Mutating a nanobody against a phage LT_GEWL domain protein

The target is an LT_GEWL domain containing protein, or possibly one domain of it, from an uncultured Caudovirales phage.

Target sequence: MRKTSTVLMGLVALFSLTSTLYAQDIPELVTKKATEYKIPVAFAQALIMTESNYKPHARGARGEYGLGQINCNTAKKIGFKQSCDRLLDPETNLEYSFKYLRMALDKSNNDLCGAATLYSTSVDRTPGKSSYCRLVLKRMI

Starting nanobody, numbered sequentially along the chain: QVQLVESGGALVQPGGSLRLSCAASGFTLSTSYVRWYRQAPGKEREWVAGMFGGGGITSYEDSVKGRFTISRDDARNTVYLQMNSLKPEDTAVYYCNVLRGTSYWGQGTQVTVSS

Predicted starting complex, target first:
């Protein structure tokens, strides 16, 4: 007579190895980082779509990098210490892009159009309307 | 155990100046987004100024721009709010804030501008 219990233990071990694989896709990272910076998730998603269409390796002509198209000099001024190419990493990009967007939201008293306009120009300006904010807000579902 | 402790609030006359301090412990300010908020009686808490570490971008609410200056001393792990040309409408409890995954608040310091 045979012991069939040994075969079942092998299958249980395989399921334990797979439980960690789905933590870090780009849409999930956008939601996670937006939440950390208290940015409305729909607005964050719309801004990332507008800036890079969710392409993590996007490069801008004026020194913009990655998902949020943050300028490398701007990232350095807000604490980024690595080479600019590291801003092509999705989590790194969202960290610094959403830090900057949070200040834009603070300056605009959480007005989304004002914040988008400041993000595209500078957080030391007065919030206002722009063609850029209209593009971002159109992408909010 | 992140802690923020504000100090420097006082009663001053219109046109006067104050410097508020926010001493941080349990983390390093130089990599953080640090904010000042204020809350007047019966009002919602409002953002006043923000500063990033690393040499750092600053931004101000429009009614305080040109009068208030946020700064920091990394060696003392302290951020400051220099308030000049104070007006009665600046009367509030002033709070220091750091956003690091969650929001950390100090207990506040009272500023009263009254003739």
């Amino acid at each position: 007579m045979r012991k069939t219990s040994t075969v079942l233990m092998g299958l249980v071990a395989l399921f334990s190895l797979t439980s960690t694989l789905y933590a870090q896709d780009i849409p999930e990272l956008v939601t996670k980082k937006a939440t950390e910076y208290k940015i409305p998730v729909a607005f964050a998603q719309a801004l990332i779509m507008t800036e890079s269409n969710y392409k993590p390796h996007a490069r801008g002509a004026r020194g913009e990098y990655g998902l949020g198209q943050i300028n490398c000099n701007t990232a350095k001024k807000i604490g980024f210490k690595q080479s600019c190419d590291r801003l092509l990493d999705p989590e790194t990009n969202l960290e610094y892009s959403f830090k900057y967007l949070r200040m834009a939201l603070d300056k605009s008293n959480n007005d989304l159009c004002g914040a988008a306009t400041l993000y595209s120009t500078s957080v030391d300006r007065t919030p206002g309307k722009s063609s850029y904010c209209r593009l971002v807000l159109k992408r909010m579902i | 155990q992140v802690q923020l402790v504000e100090s420097g609030g006082a009663l001053v006359q219109p046109g006067g100046s104050l410097r508020l301090s926010c001493a941080a412990s349990g983390f390093t300010l130089s990599t953080s987004y640090v904010r000042w908020y204020r809350q007047a009686p019966g009002k919602e808490r409002e953002w006043v100024a923000g500063m990033f570490g690393g040499g750092g971008i600053t931004s101000y609410e429009d009614s305080v721009k040109g009068r208030f200056t946020i700064s920091r001393d990394d060696a003392r792990n302290t951020v400051y709010l220099q308030m000049n040309s104070l007006k009665p409408e600046d009367t509030a409890v002033y709070y220091c804030n750091v956003l690091r995954g969650t929001s950390y608040w100090g207990q506040g310091t009272q500023v009263t501008v009254s003739s």

All structures and outcomes here are computed predictions, with no experimental check.

The first mutant combines L99Q and S103Q in the nanobody's CDR3, and scores far below the starting design, which remains the parent. Binder L99 rests against target Y37, K38 and R102, while binder S103 only grazes K38. The mutant has no reliable pose. Polar glutamine may be a poor substitute for leucine against a ring and two long side chain stems.

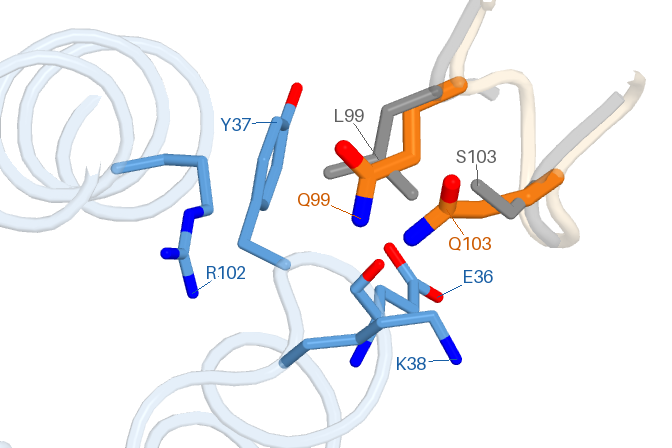
L99Q and S103Q, laid onto the parent's pose near target Y37, K38 and R102, with old side chains gray, new ones orange and target residues blue. Throughout, dashed lines are the polar contacts of just the one model drawn; some don't hold up in repeat predictions, and the text doesn't count them.

The CDR2 pair I57V and S59T also falls far below the parent, and the model cannot place it confidently. Binder I57 lies against target K77, I78, Y100 and M103, and binder S59 hydrogen bonds to the backbone of V123. Valine may fill less of the hydrophobic patch, or threonine's extra methyl may crowd its neighbors.

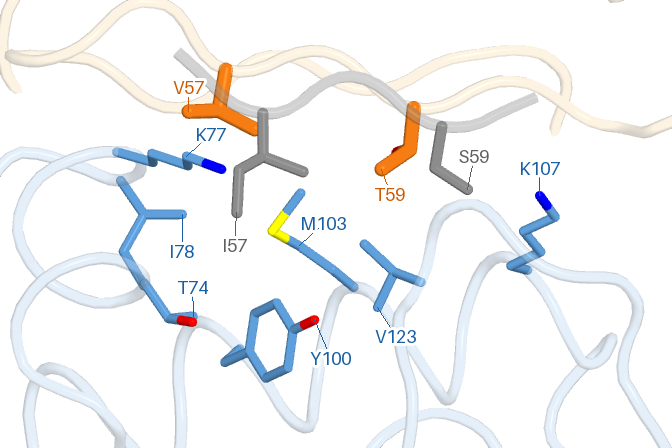
I57V and S59T beside target K77, I78, Y100, M103 and V123.

With T31N in CDR1 and F52I in CDR2, the mutant outperforms the parent in silico and replaces it. Binder N31 keeps the backbone hydrogen bond to target K99, and I52 meets I78, K99 and M103 just as phenylalanine did. An aromatic ring thus seems dispensable there, but the unchanged contacts do not explain the gain.

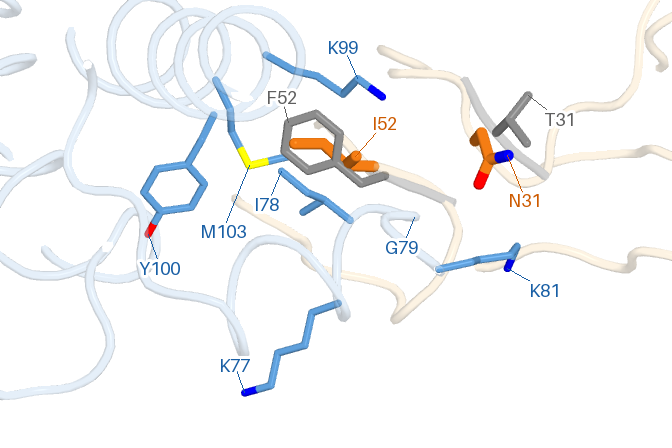
F52I and T31N with target I78, K99 and M103.

Adding S32E in CDR1 and I57L in CDR2 gives a mutant that scores above the parent, and both mutations carry forward. Neither residue at binder position 32 holds a steady contact with the target. L57 covers the same patch as isoleucine and regains a backbone hydrogen bond to target K77, present at the start but absent in the parent. Leucine, branching farther from the main chain, may seat the loop better, though S32E could also contribute.

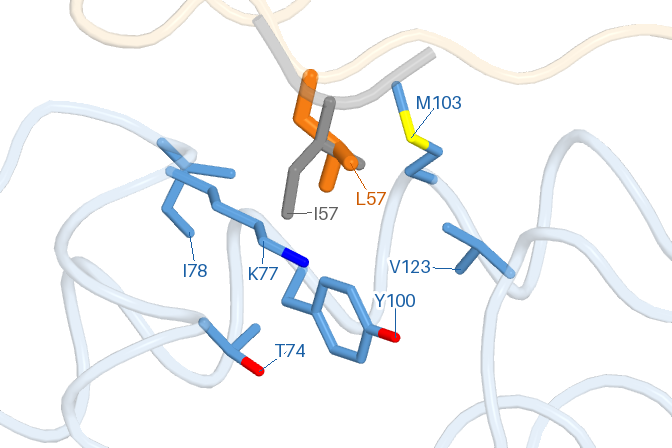
I57L against target K77, I78, Y100 and M103.

R35T in CDR1 together with T58R in CDR2 underperforms the parent in silico and is dropped. Binder R35 forms a salt bridge with target D106, despite lying near the like charge of R102, whereas threonine scarcely reaches D106. Binder position 58 remains marginal, and L57 loses its backbone bond to K77. The salt bridge may be worth more than the repulsion costs.

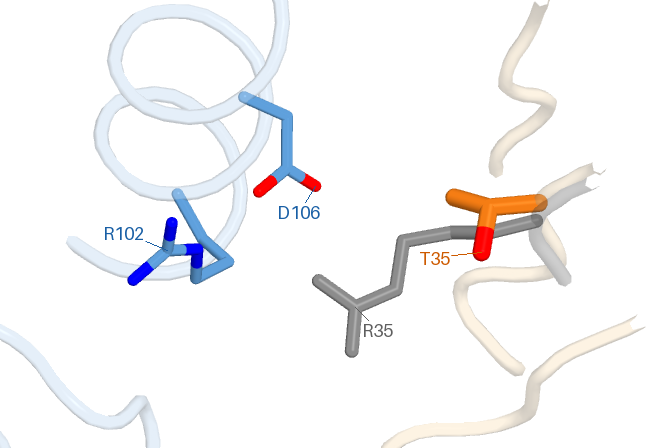
R35T next to target R102 and D106.

The mutant carrying R35L and the CDR2 mutation G56S scores far below the parent and yields no dependable pose. Leucine cannot pair with target D106. Binder G56 makes a backbone hydrogen bond with target K77, perhaps in a conformation that is easiest for glycine, so either mutation could be responsible.

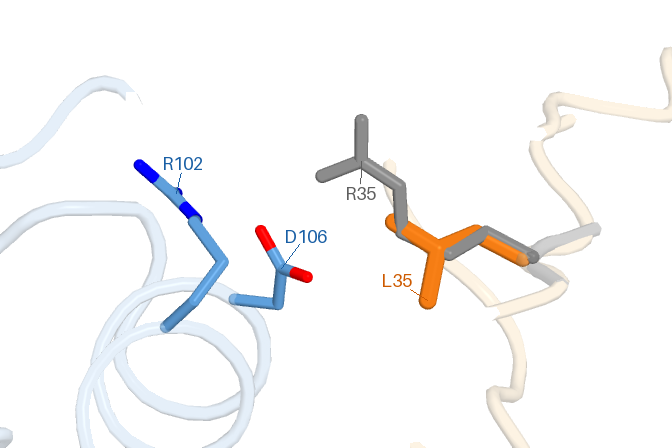
R35L, laid onto the parent's pose near target R102 and D106.

Y33W in CDR1 and G53Y in CDR2 together underperform by a wide margin in silico, leaving the pose uncertain. Binder Y33 lies across target R102, M103 and D106 and hydrogen bonds to D106. Tryptophan is bulkier and lacks the hydroxyl. Binder G53 skims target K77, I78 and G79, where a tyrosine may not fit.

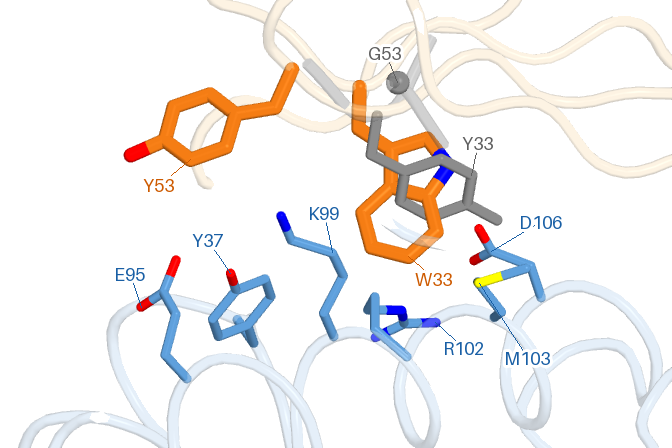
Y33W and G53Y with target K99, R102, M103 and D106.

Pairing Y33L with M51F in CDR2 likewise puts the mutant far below the parent, without a credible pose. Leucine offers neither tyrosine's flat ring nor a hydrogen bond to target D106. Binder M51 hardly touches target M103, so any harm from phenylalanine might arise within the nanobody itself.

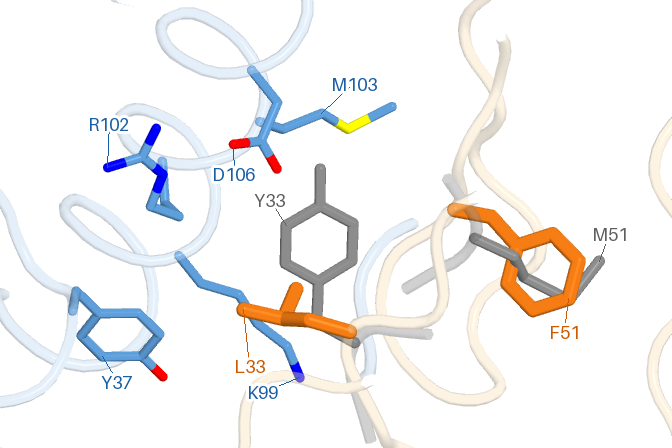
Y33L and M51F near target R102, M103 and D106.

The CDR2 mutations G50N and T58D score far below the parent, and no convincing complex emerges. Binder G50 only brushes target M103, and T58 brushes M103 and D124, so these light contacts explain little. Asparagine may lack room, or aspartate may be repelled by D124.

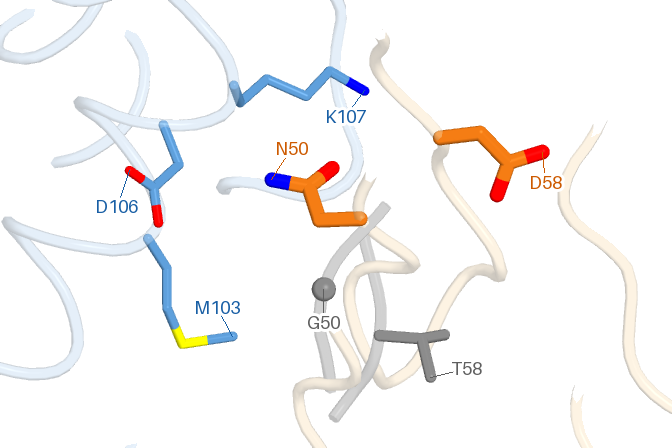
G50N and T58D near target M103, D106 and K107.

For Y33I with L99M, the result is far below the parent, again with an unresolved pose. Isoleucine, like leucine at binder position 33, cannot hydrogen bond to target D106 through its side chain. Methionine keeps binder position 99 hydrophobic but is more flexible, and its own effect cannot be separated out.

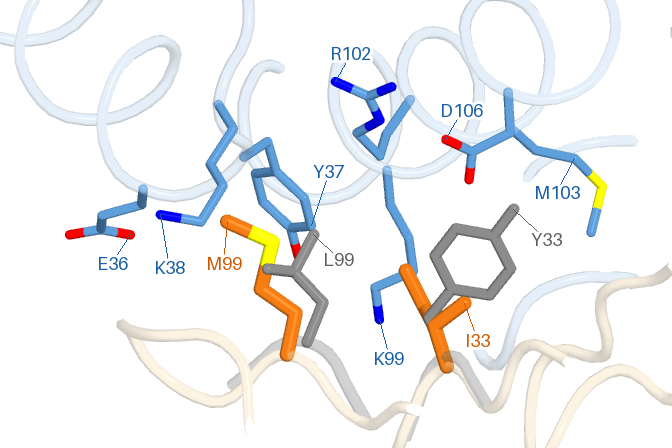
Y33I and L99M, laid onto the parent's pose near target Y37, K38, R102 and D106.

A mutant with L57E and S103Y underperforms greatly in silico and cannot be positioned with confidence. Glutamate would bring a charge to the patch around target I78, Y100 and M103, probably shedding water at a cost. Tyrosine adds bulk at binder position 103, where serine only skirts target K38.

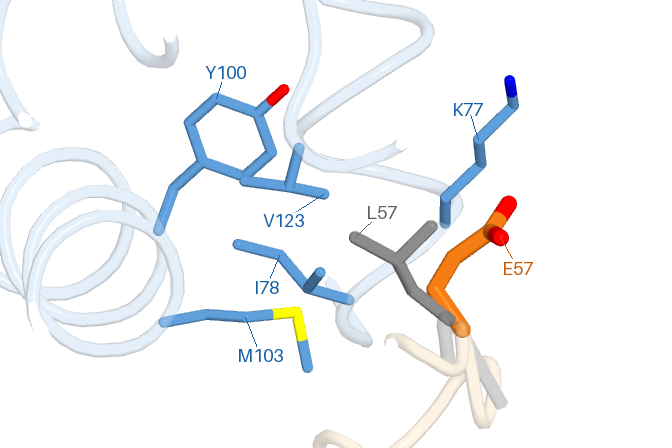
L57E, laid onto the parent's pose by target K77, I78, Y100 and M103.

R35V combined with G56H scores far below the parent, with no trustworthy pose. The salt bridge to target D106 is again impossible, and the binder glycine bonded to K77 again acquires a side chain. R35T kept a pose without that bridge, which hints that replacing G56 adds to the damage.

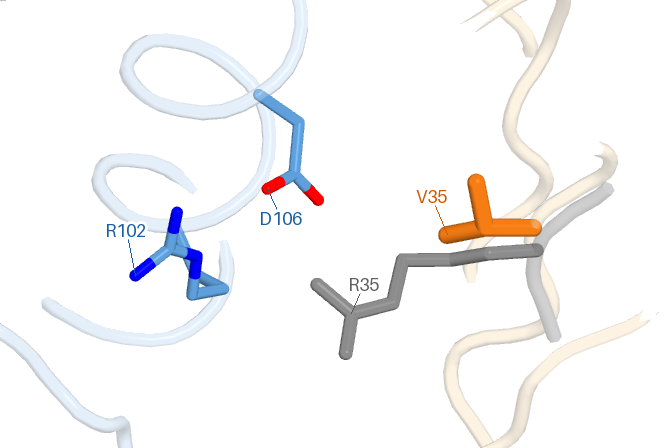
R35V beside target R102 and D106.

In CDR2, G54K and S59P underperform the parent in silico, so neither is kept. Binder K54 makes no steady contact where glycine brushed target G79 and K81. P59 still touches target M103 and V123, but has no donor to maintain serine's hydrogen bond to the V123 backbone. Binder L57 also loses its K77 bond and M103 contact, suggesting a shifted loop.

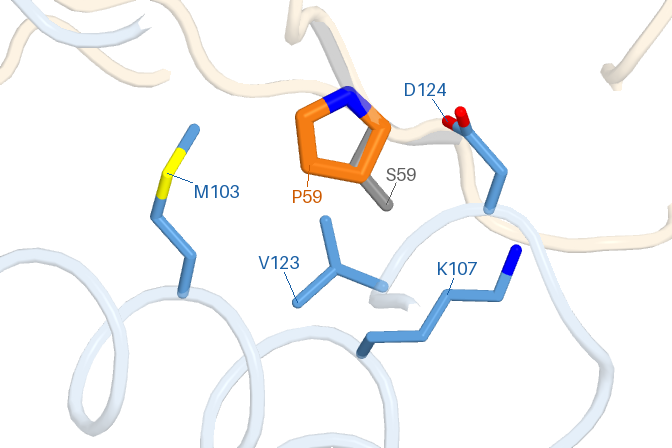
S59P with target M103, K107, V123 and D124.

The CDR3 pair R100K and S103D scores above the parent and takes its place. Binder position 100 has no steady target contact before or after. D103, however, turns serine's glancing contact with target K38 into a salt bridge. This charge pairing is the likeliest source of the gain, although S103D is not tested alone.

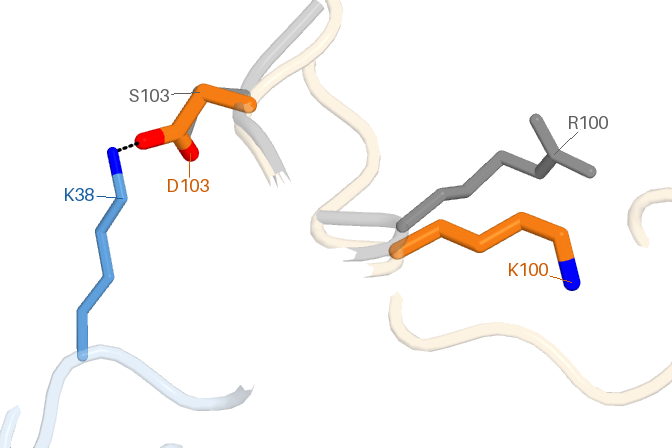
S103D and R100K with target K38.

I52F and L57T, both in CDR2, give a mutant far below the new parent. The restored binder F52 meets the same target residues as isoleucine. T57 keeps the backbone bond to target K77 and adds another hydrogen bond there, but no longer packs against Y100, M103 or V123. Binder G55 loses its own bond to K77, while R35 gains packing against D106. The added polar contact apparently cannot make up for the lost hydrophobic coverage, though the reversion at 52 may share the cost.

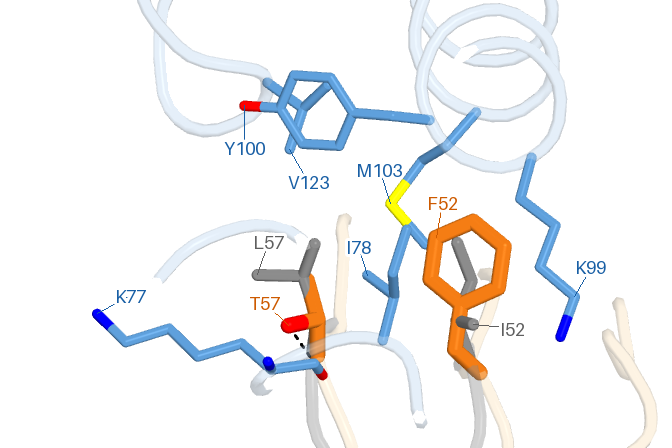
L57T and I52F among target K77, I78, K99, Y100, M103 and V123.

The best design overall carries T31N, S32E, F52I, I57L, R100K and S103D. It scores far above the starting nanobody and has a confidently predicted interface.

Final sequence: QVQLVESGGALVQPGGSLRLSCAASGFTLSNEYVRWYRQAPGKEREWVAGMIGGGGLTSYEDSVKGRFTISRDDARNTVYLQMNSLKPEDTAVYYCNVLKGTDYWGQGTQVTVSS

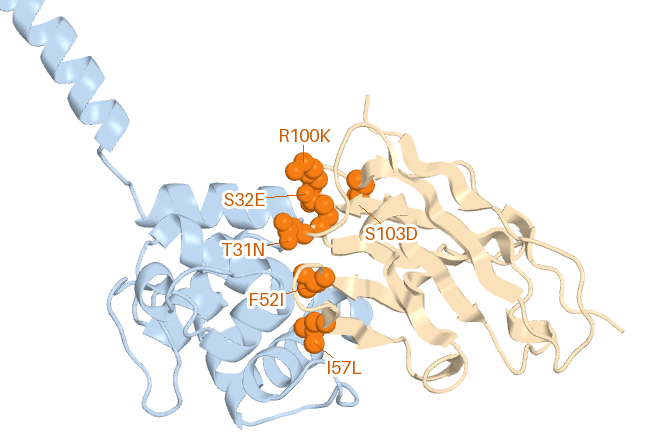
The final complex, with the target pale blue, the binder pale orange and side chains that differ from the start as orange spheres.

The predictions favor hydrophobic side chains over the target's I78, Y100 and M103 patch, best supplied here by binder I52 and L57, with L99 against target Y37, K38 and R102. They favor binder Y33 and R35 as partners for target D106, an aspartate at binder 103 for target K38, and S59 for the backbone of target V123. Binder G55, G56 and L57 hold target K77 through backbone hydrogen bonds. The unmutated framework contributes too, with W47 against target D106 and K107, and D62 forming a salt bridge to K107.

The predictions disfavor smaller or polar residues at binder 57, replacing Y33, R35, S59 or L99, and adding side chains to the CDR2 glycines at 50, 53, 54 and 56. Because every mutant carries paired changes, each preference remains an inference.